The binder in this study covers a largely hydrophobic surface on a DUF5615 family PIN-like protein from Cytophagales, made up of β-strands and the helices and loops beside them. The target sequence may represent just one domain of the protein, and the binder is a nanobody (VHH) of 126 residues. All structures and effects described here come from a structure prediction model, so real binding may differ.

Target sequence: MKLLLDANLSYRLVKKLSDTFPDCLHVTRTGLPVPADDSMIWQWAKRNDYLIVTNDDDFYNLANLFGFPPNVVLLRMGNQSSSGVV

Starting nanobody: QVQLQESGGGLVQAGGSLRLSCAASGNVPIPLLSGWYRQAPGKERELVASIVIILITNYADSVKGRFTISRDNAKNTVYLQMNSLKPEDTAVYYCAAASSGIVTLGGNSEKDYNYWGQGTQVTVSS

Residues are numbered sequentially along each chain, without an antibody numbering scheme. At the start, the binder's CDR3 residues 101 to 105 run along the target from N71 to M77, forming backbone hydrogen bonds as a paired β-strand would. CDR2 residues 52 to 55 cover the target's M1, K16, L17, F21 and V73, while L32 in CDR1 meets the target's L51 and N71.

Each variant makes one edit to the parent sequence, meaning the best design so far, and is compared with it.

## Variant 1: L55I

What happens when L55 in CDR2 becomes its isomer, isoleucine?

L55I scores below the parent sequence and is not kept. Both residues lie against the target's K16 and L17, and the binder's I102 even gains a contact with the target's A63, so the contacts do not explain the result. Isoleucine branches closer to the backbone, which may suit this part of the loop less well.

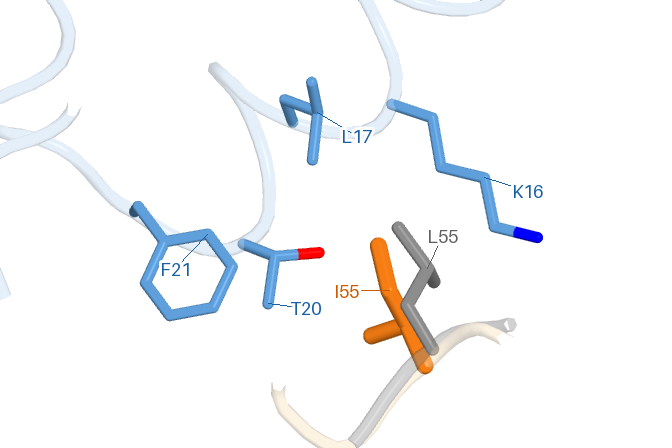
L55I near the target's K16, L17, T20 and F21, with the old side chain in gray, the new one in orange and target residues in blue. The close-ups each come from a single predicted structure, whose polar contacts are dashed; the discussion ignores those that don't recur across predictions.

## Variant 2: I102F

How does an aromatic ring fare in place of I102 in CDR3?

I102F brings a large predicted loss and is discarded. Isoleucine nestles among the target's Y60, F68 and V72, whereas with phenylalanine the model cannot place the binder with confidence. The site is hydrophobic, but a broad, rigid ring probably has the wrong shape for it.

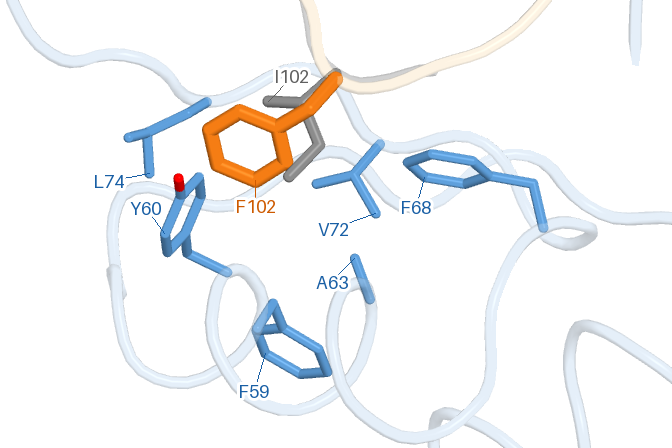
I102F with the target's F59, Y60, A63, F68, V72 and L74.

## Variant 3: T104N

What follows from exchanging T104 in CDR3 for another polar residue, asparagine?

T104N is a poorer predicted binder, so the parent sequence stays. Threonine rests on the target's L74, while asparagine only grazes L74 and Y60. Elsewhere, the binder's L105 gains contact with the target's V73 and a backbone hydrogen bond to L74, but the binder's V52 loses V73. A longer, strongly polar amide may sit awkwardly beside this hydrophobic strand.

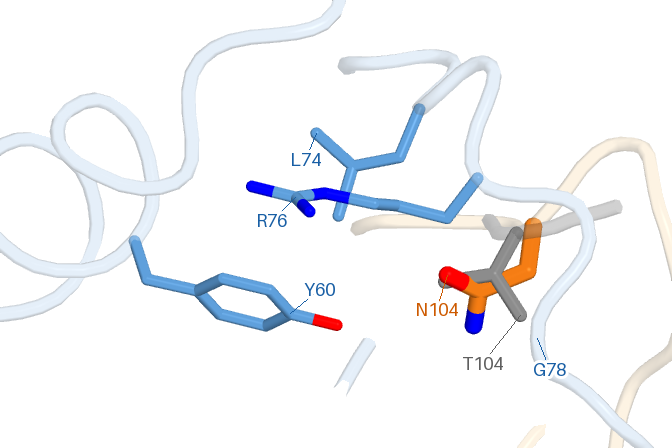
T104N beside the target's Y60, L74 and R76.

## Variant 4: I53F

What does phenylalanine do at position 53 in CDR2?

By the model, I53F is far less likely to bind, and it is dropped. The original isoleucine touches the target's M1 and F21. The variant has no reliable pose, so its contacts cannot be read. A plausible cause is that the ring needs more room than this spot offers.

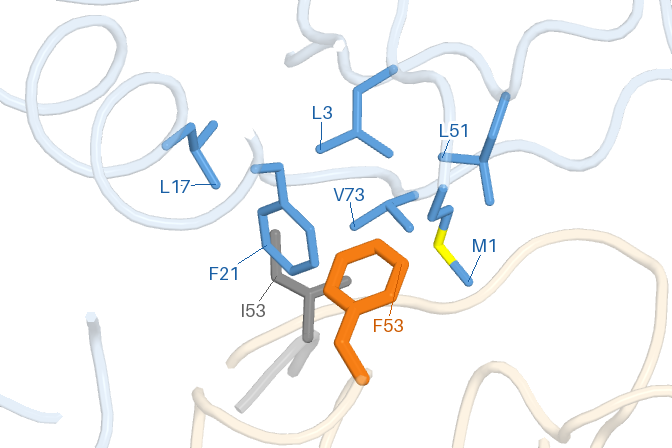
I53F with the target's M1, L3, L17, F21, L51 and V73.

## Variant 5: P31K

How does the design respond when P31 in CDR1 becomes lysine?

P31K is predicted to weaken binding and is set aside. Proline has no consistent contact with the target, whereas lysine reaches the target's M1, and the binder's L105 adds a backbone hydrogen bond to L74. However, the binder's L32 and V52 lose their contacts with the target's L51 and V73, respectively. Proline restricts the backbone, so it may help by holding its neighbor L32 in place.

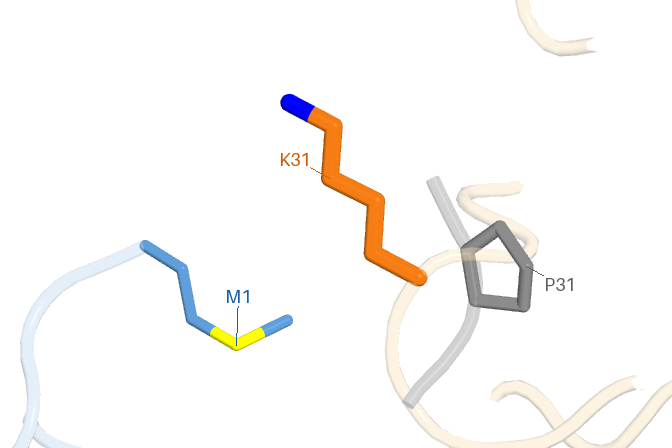
P31K near the target's M1.

## Variant 6: G101W

What is the effect of putting tryptophan at G101 in CDR3?

G101W scores far below the parent sequence, which is retained. Glycine uses its backbone to hydrogen-bond with the target's N71 and with the backbone of V72. With tryptophan, the model finds no dependable arrangement of the two proteins. The close approach of the two chains may leave little space for a side chain.

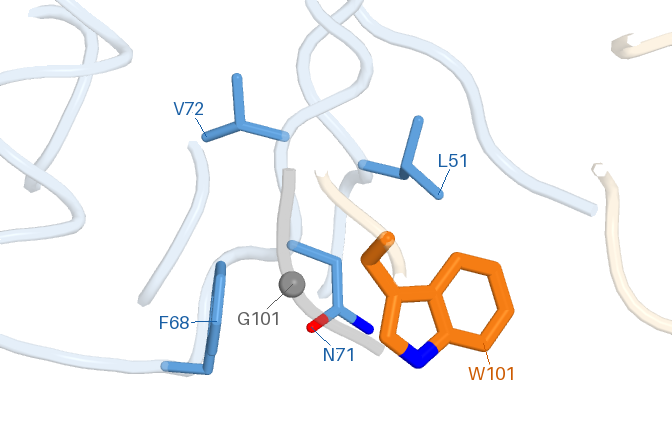
G101W with the target's L51, F68, N71 and V72.

## Variant 7: G101K

How does a flexible, charged lysine fare at the same position?

The result for G101K is a large predicted loss, and G101 stays. The binder's placement is again uncertain, so the hydrogen bonds to the target's N71 and V72 can no longer be assigned. Two very different side chains give the same outcome, suggesting that glycine's small size or backbone freedom is what matters.

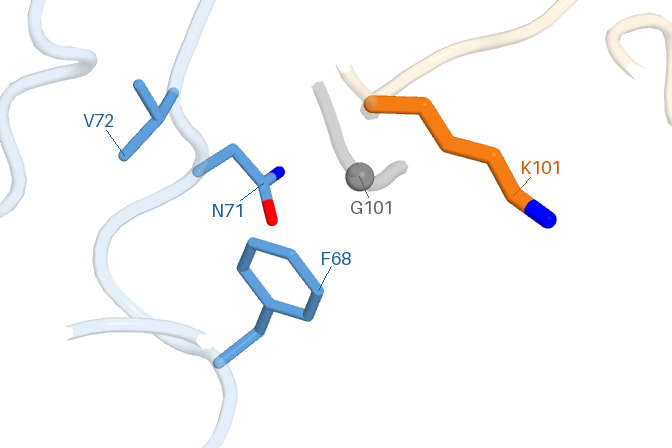
G101K beside the target's F68, N71 and V72.

## Variant 8: L55G

What happens when the side chain of L55 in CDR2 is removed altogether?

L55G is a better predicted binder and becomes the parent sequence. Glycine gives up leucine's contacts with the target's K16 and L17 and makes no lasting ones of its own. Its neighbor I54, however, now reaches the target's L17 and V73, while the binder's I53 loses F21. Glycine probably frees the loop to settle I54 into the hydrophobic surface, which the bulkier leucine and isoleucine do not allow as readily.

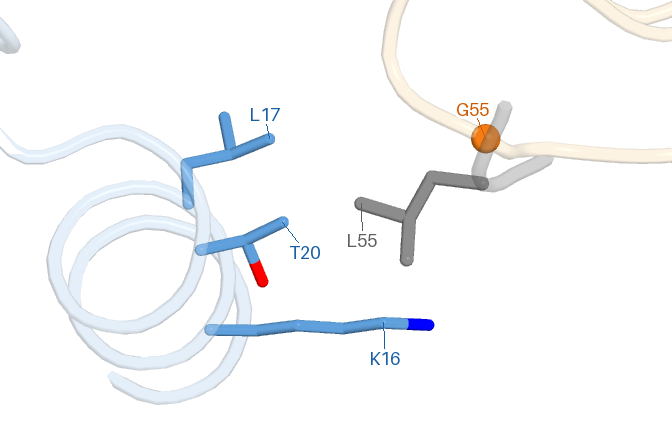
L55G near the target's K16, L17 and T20.

## Variant 9: I102M

What does an unbranched methionine do in place of I102 in CDR3?

I102M scores about level with the parent sequence and is not adopted. Methionine keeps isoleucine's contacts with the target's Y60, F68 and V72 and adds F59 and L74, while the binder's V52 loses V73. Its flexible chain can presumably adapt to the site in a way that phenylalanine cannot, but the wider reach brings no predicted advantage.

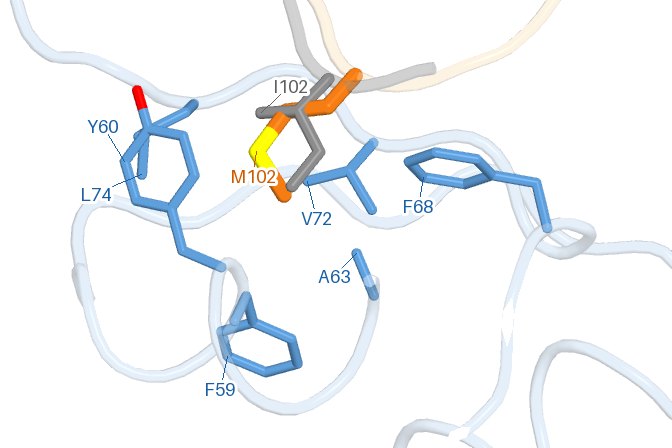
I102M with the target's F59, Y60, A63, F68, V72 and L74.

## Variant 10: G101F

What comes of replacing G101 in CDR3 with phenylalanine?

G101F is predicted to weaken binding greatly and is rejected. The ring lies against the target's F68 and the backbone hydrogen bond with V72 survives, but the bond to N71 is gone. Further along, the binder's T104 gains the target's R76 and the binder's L105 loses M77. As with tryptophan and lysine, the side chain seems to disturb a backbone fit that glycine permits.

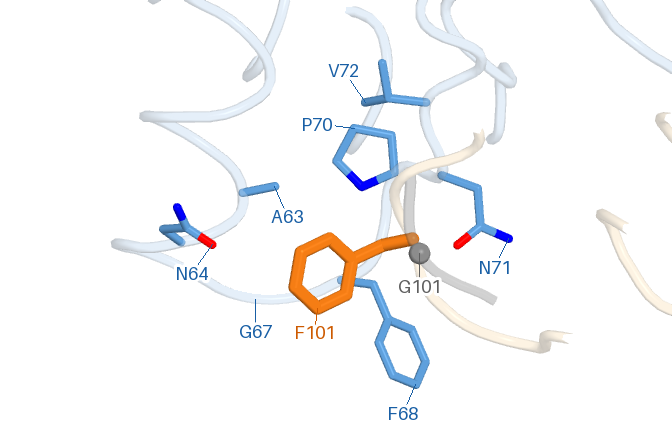
G101F with the target's F68, P70, N71 and V72.

## Variant 11: V103M

How does the design fare when V103, midway along the paired stretch of CDR3, becomes methionine?

V103M leaves predicted binding essentially unchanged, so valine remains. Both residues form backbone hydrogen bonds with the target's V72 and L74. Methionine loses valine's contact with V73, while the binder's I102 picks up L74. The backbone pairing appears to matter more here than the exact shape of the hydrophobic side chain.

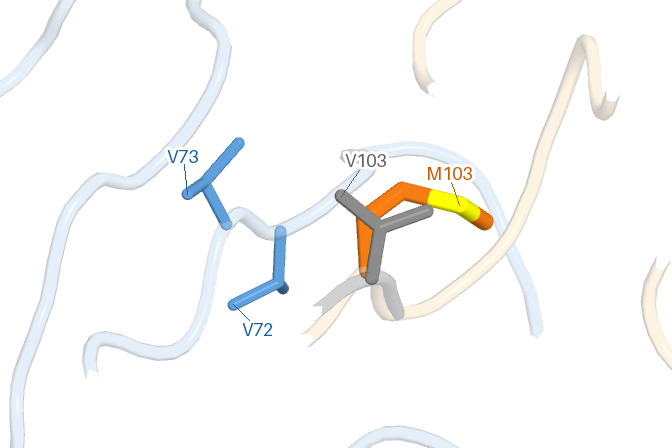
V103M beside the target's V72 and V73.

## Variant 12: L105T

What is the effect of a smaller, polar threonine at L105 in CDR3?

L105T gives a predicted gain and joins L55G in the parent sequence. Leucine lies against the target's L75, R76 and M77, with a backbone hydrogen bond to R76. Threonine keeps only L75 of those packing partners, but it pairs with the backbone of L74 and hydrogen-bonds to both Q80 and the backbone of R76. The binder's pose also shifts, and its T57 gains a hydrogen bond to the target's S83.

Threonine carries both a methyl and a hydroxyl group, which plausibly suits a spot where the target's strand gives way to a more polar loop. Some of the gain may come from the shift itself.

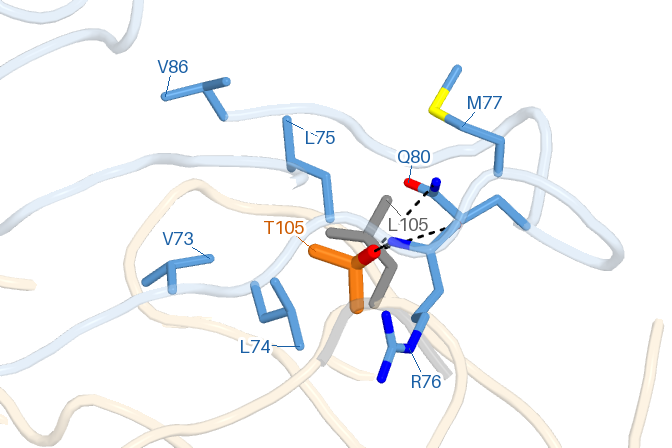
L105T with the target's L74, L75, R76, M77 and Q80.

## Variant 13: I54Y

What happens when I54 in CDR2 becomes tyrosine?

By the model, I54Y is much less likely to bind, and it goes no further. In the parent sequence, isoleucine sits among the target's L3, L17 and V73. Tyrosine keeps L17 and V73 but trades L3 for F21. That exchange alone hardly explains so large an effect, though a bulky ring with a polar tip may fit poorly among these hydrophobic residues.

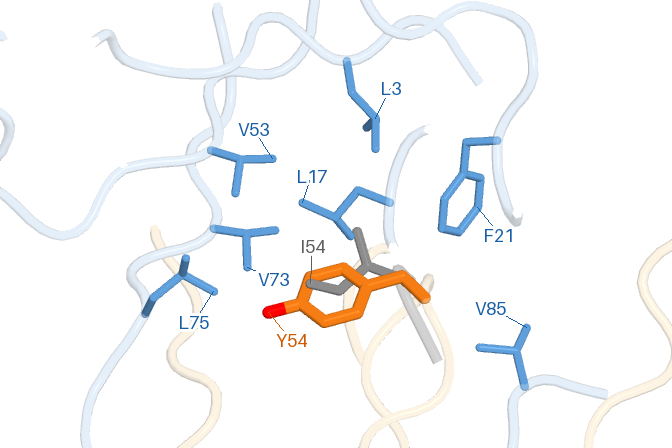
I54Y with the target's L3, L17, F21 and V73.

## Variant 14: I102V

What follows from shortening I102 in CDR3 by one carbon, to valine?

I102V scores below the parent sequence, so isoleucine is kept. Valine touches the same target residues, Y60, F68 and V72, but the binder's T57 loses its hydrogen bond to the target's S83. Taken with the phenylalanine and methionine variants, this suggests a site that valine underfills and a rigid ring overcrowds.

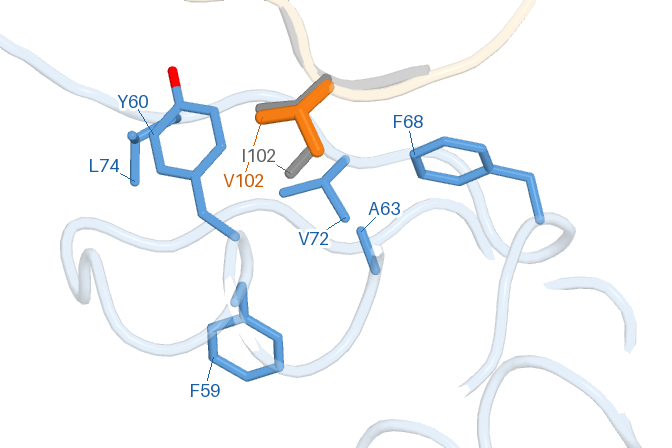
I102V with the target's F59, Y60, A63, F68, V72 and L74.

## Variant 15: I53V

How does the same shortening play out at I53 in CDR2?

I53V is about as good a predicted binder as the parent sequence, which stays in place. Isoleucine now contacts only the target's M1, and valine merely brushes M1, F21, L51 and V73. The binder's I54 also loses the target's L3. Position 53 seems to tolerate a slightly smaller side chain much more readily than an aromatic one.

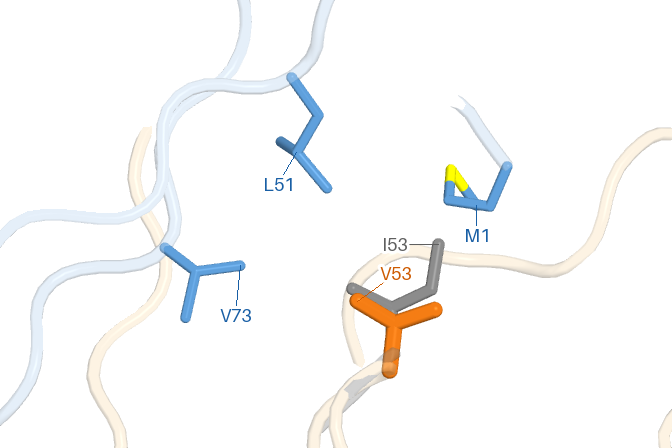
I53V near the target's M1, L51 and V73.

## Variant 16: V103D

What does a negatively charged aspartate do at V103 in CDR3?

V103D produces a large predicted loss and is not carried forward. The backbone hydrogen bonds to the target's V72 and L74 persist, but the contact with V73 disappears. The binder's L32 and T57 also lose the target's L51 and S83, respectively. Methionine gives up V73 with no predicted penalty, so the likelier cause is a charge placed against a hydrophobic surface, perhaps along with aspartate's low preference for β-strands.

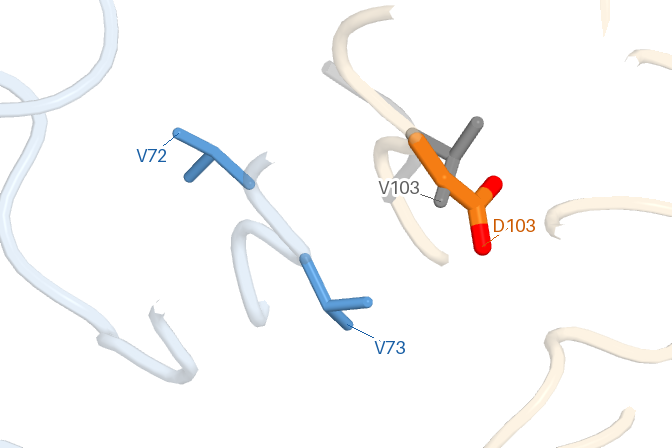
V103D beside the target's V72 and V73.

## Variant 17: T104S

What happens when T104 in CDR3 loses its methyl group and becomes serine?

T104S makes no clear difference to predicted binding, and threonine is retained. Where threonine leans on the target's L74, serine only skims L74 and R76, and the binder's T57 loses its hydrogen bond to the target's S83. Neither interaction therefore looks essential. Asparagine's poorer result probably reflects its larger amide more than its weaker contact with L74.

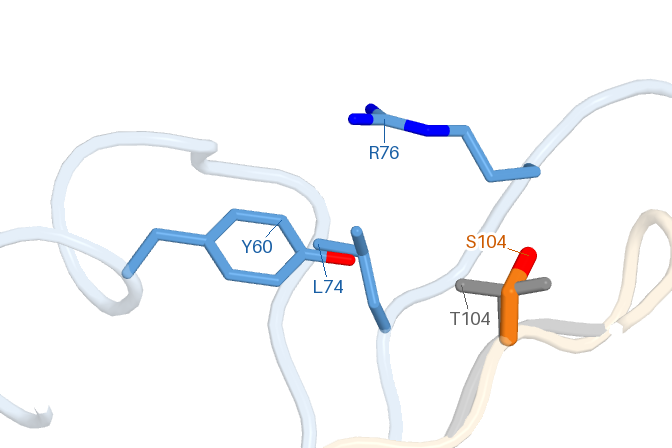
T104S beside the target's Y60, L74 and R76.

## The resulting design

The best design overall carries L55G and L105T. It scores far above the starting nanobody, and the model is confident in its interface.

Final nanobody: QVQLQESGGGLVQAGGSLRLSCAASGNVPIPLLSGWYRQAPGKERELVASIVIIGITNYADSVKGRFTISRDNAKNTVYLQMNSLKPEDTAVYYCAAASSGIVTTGGNSEKDYNYWGQGTQVTVSS

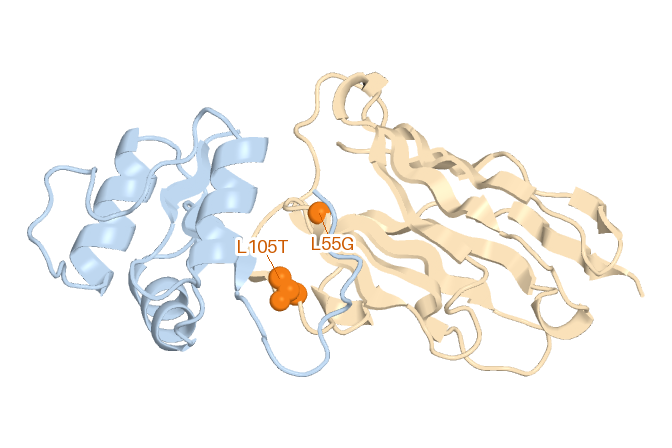
The whole final complex, with the target in pale blue, the binder in pale orange and the side chains that differ from the start as orange spheres.

## What this target wants from a binder

The predictions favor a CDR3 whose backbone pairs with the target's V72 to L74 strand. Along it, they favor glycine at binder position 101, isoleucine or methionine at 102 against the target's Y60, F68 and V72, and valine or methionine at 103. A small hydroxyl-bearing residue suits 104, and threonine at 105 supplies hydrogen bonds to the target's R76 backbone and Q80.

In CDR2, the model favors compact aliphatic side chains: isoleucine or valine at 53, and isoleucine at 54 against the target's L3, L17 and V73. Glycine at 55 appears to let I54 settle there. In CDR1, proline is preferred to lysine at 31, possibly because it supports the contact between the binder's L32 and the target's L51.

The largest predicted losses come from aromatic rings at 53, 54, 101 or 102, lysine at 101 and aspartate at 103. Isoleucine at 55, valine at 102 and asparagine at 104 are also disfavored. Although this surface is hydrophobic, the predictions favor a close backbone fit and moderately sized side chains over added bulk.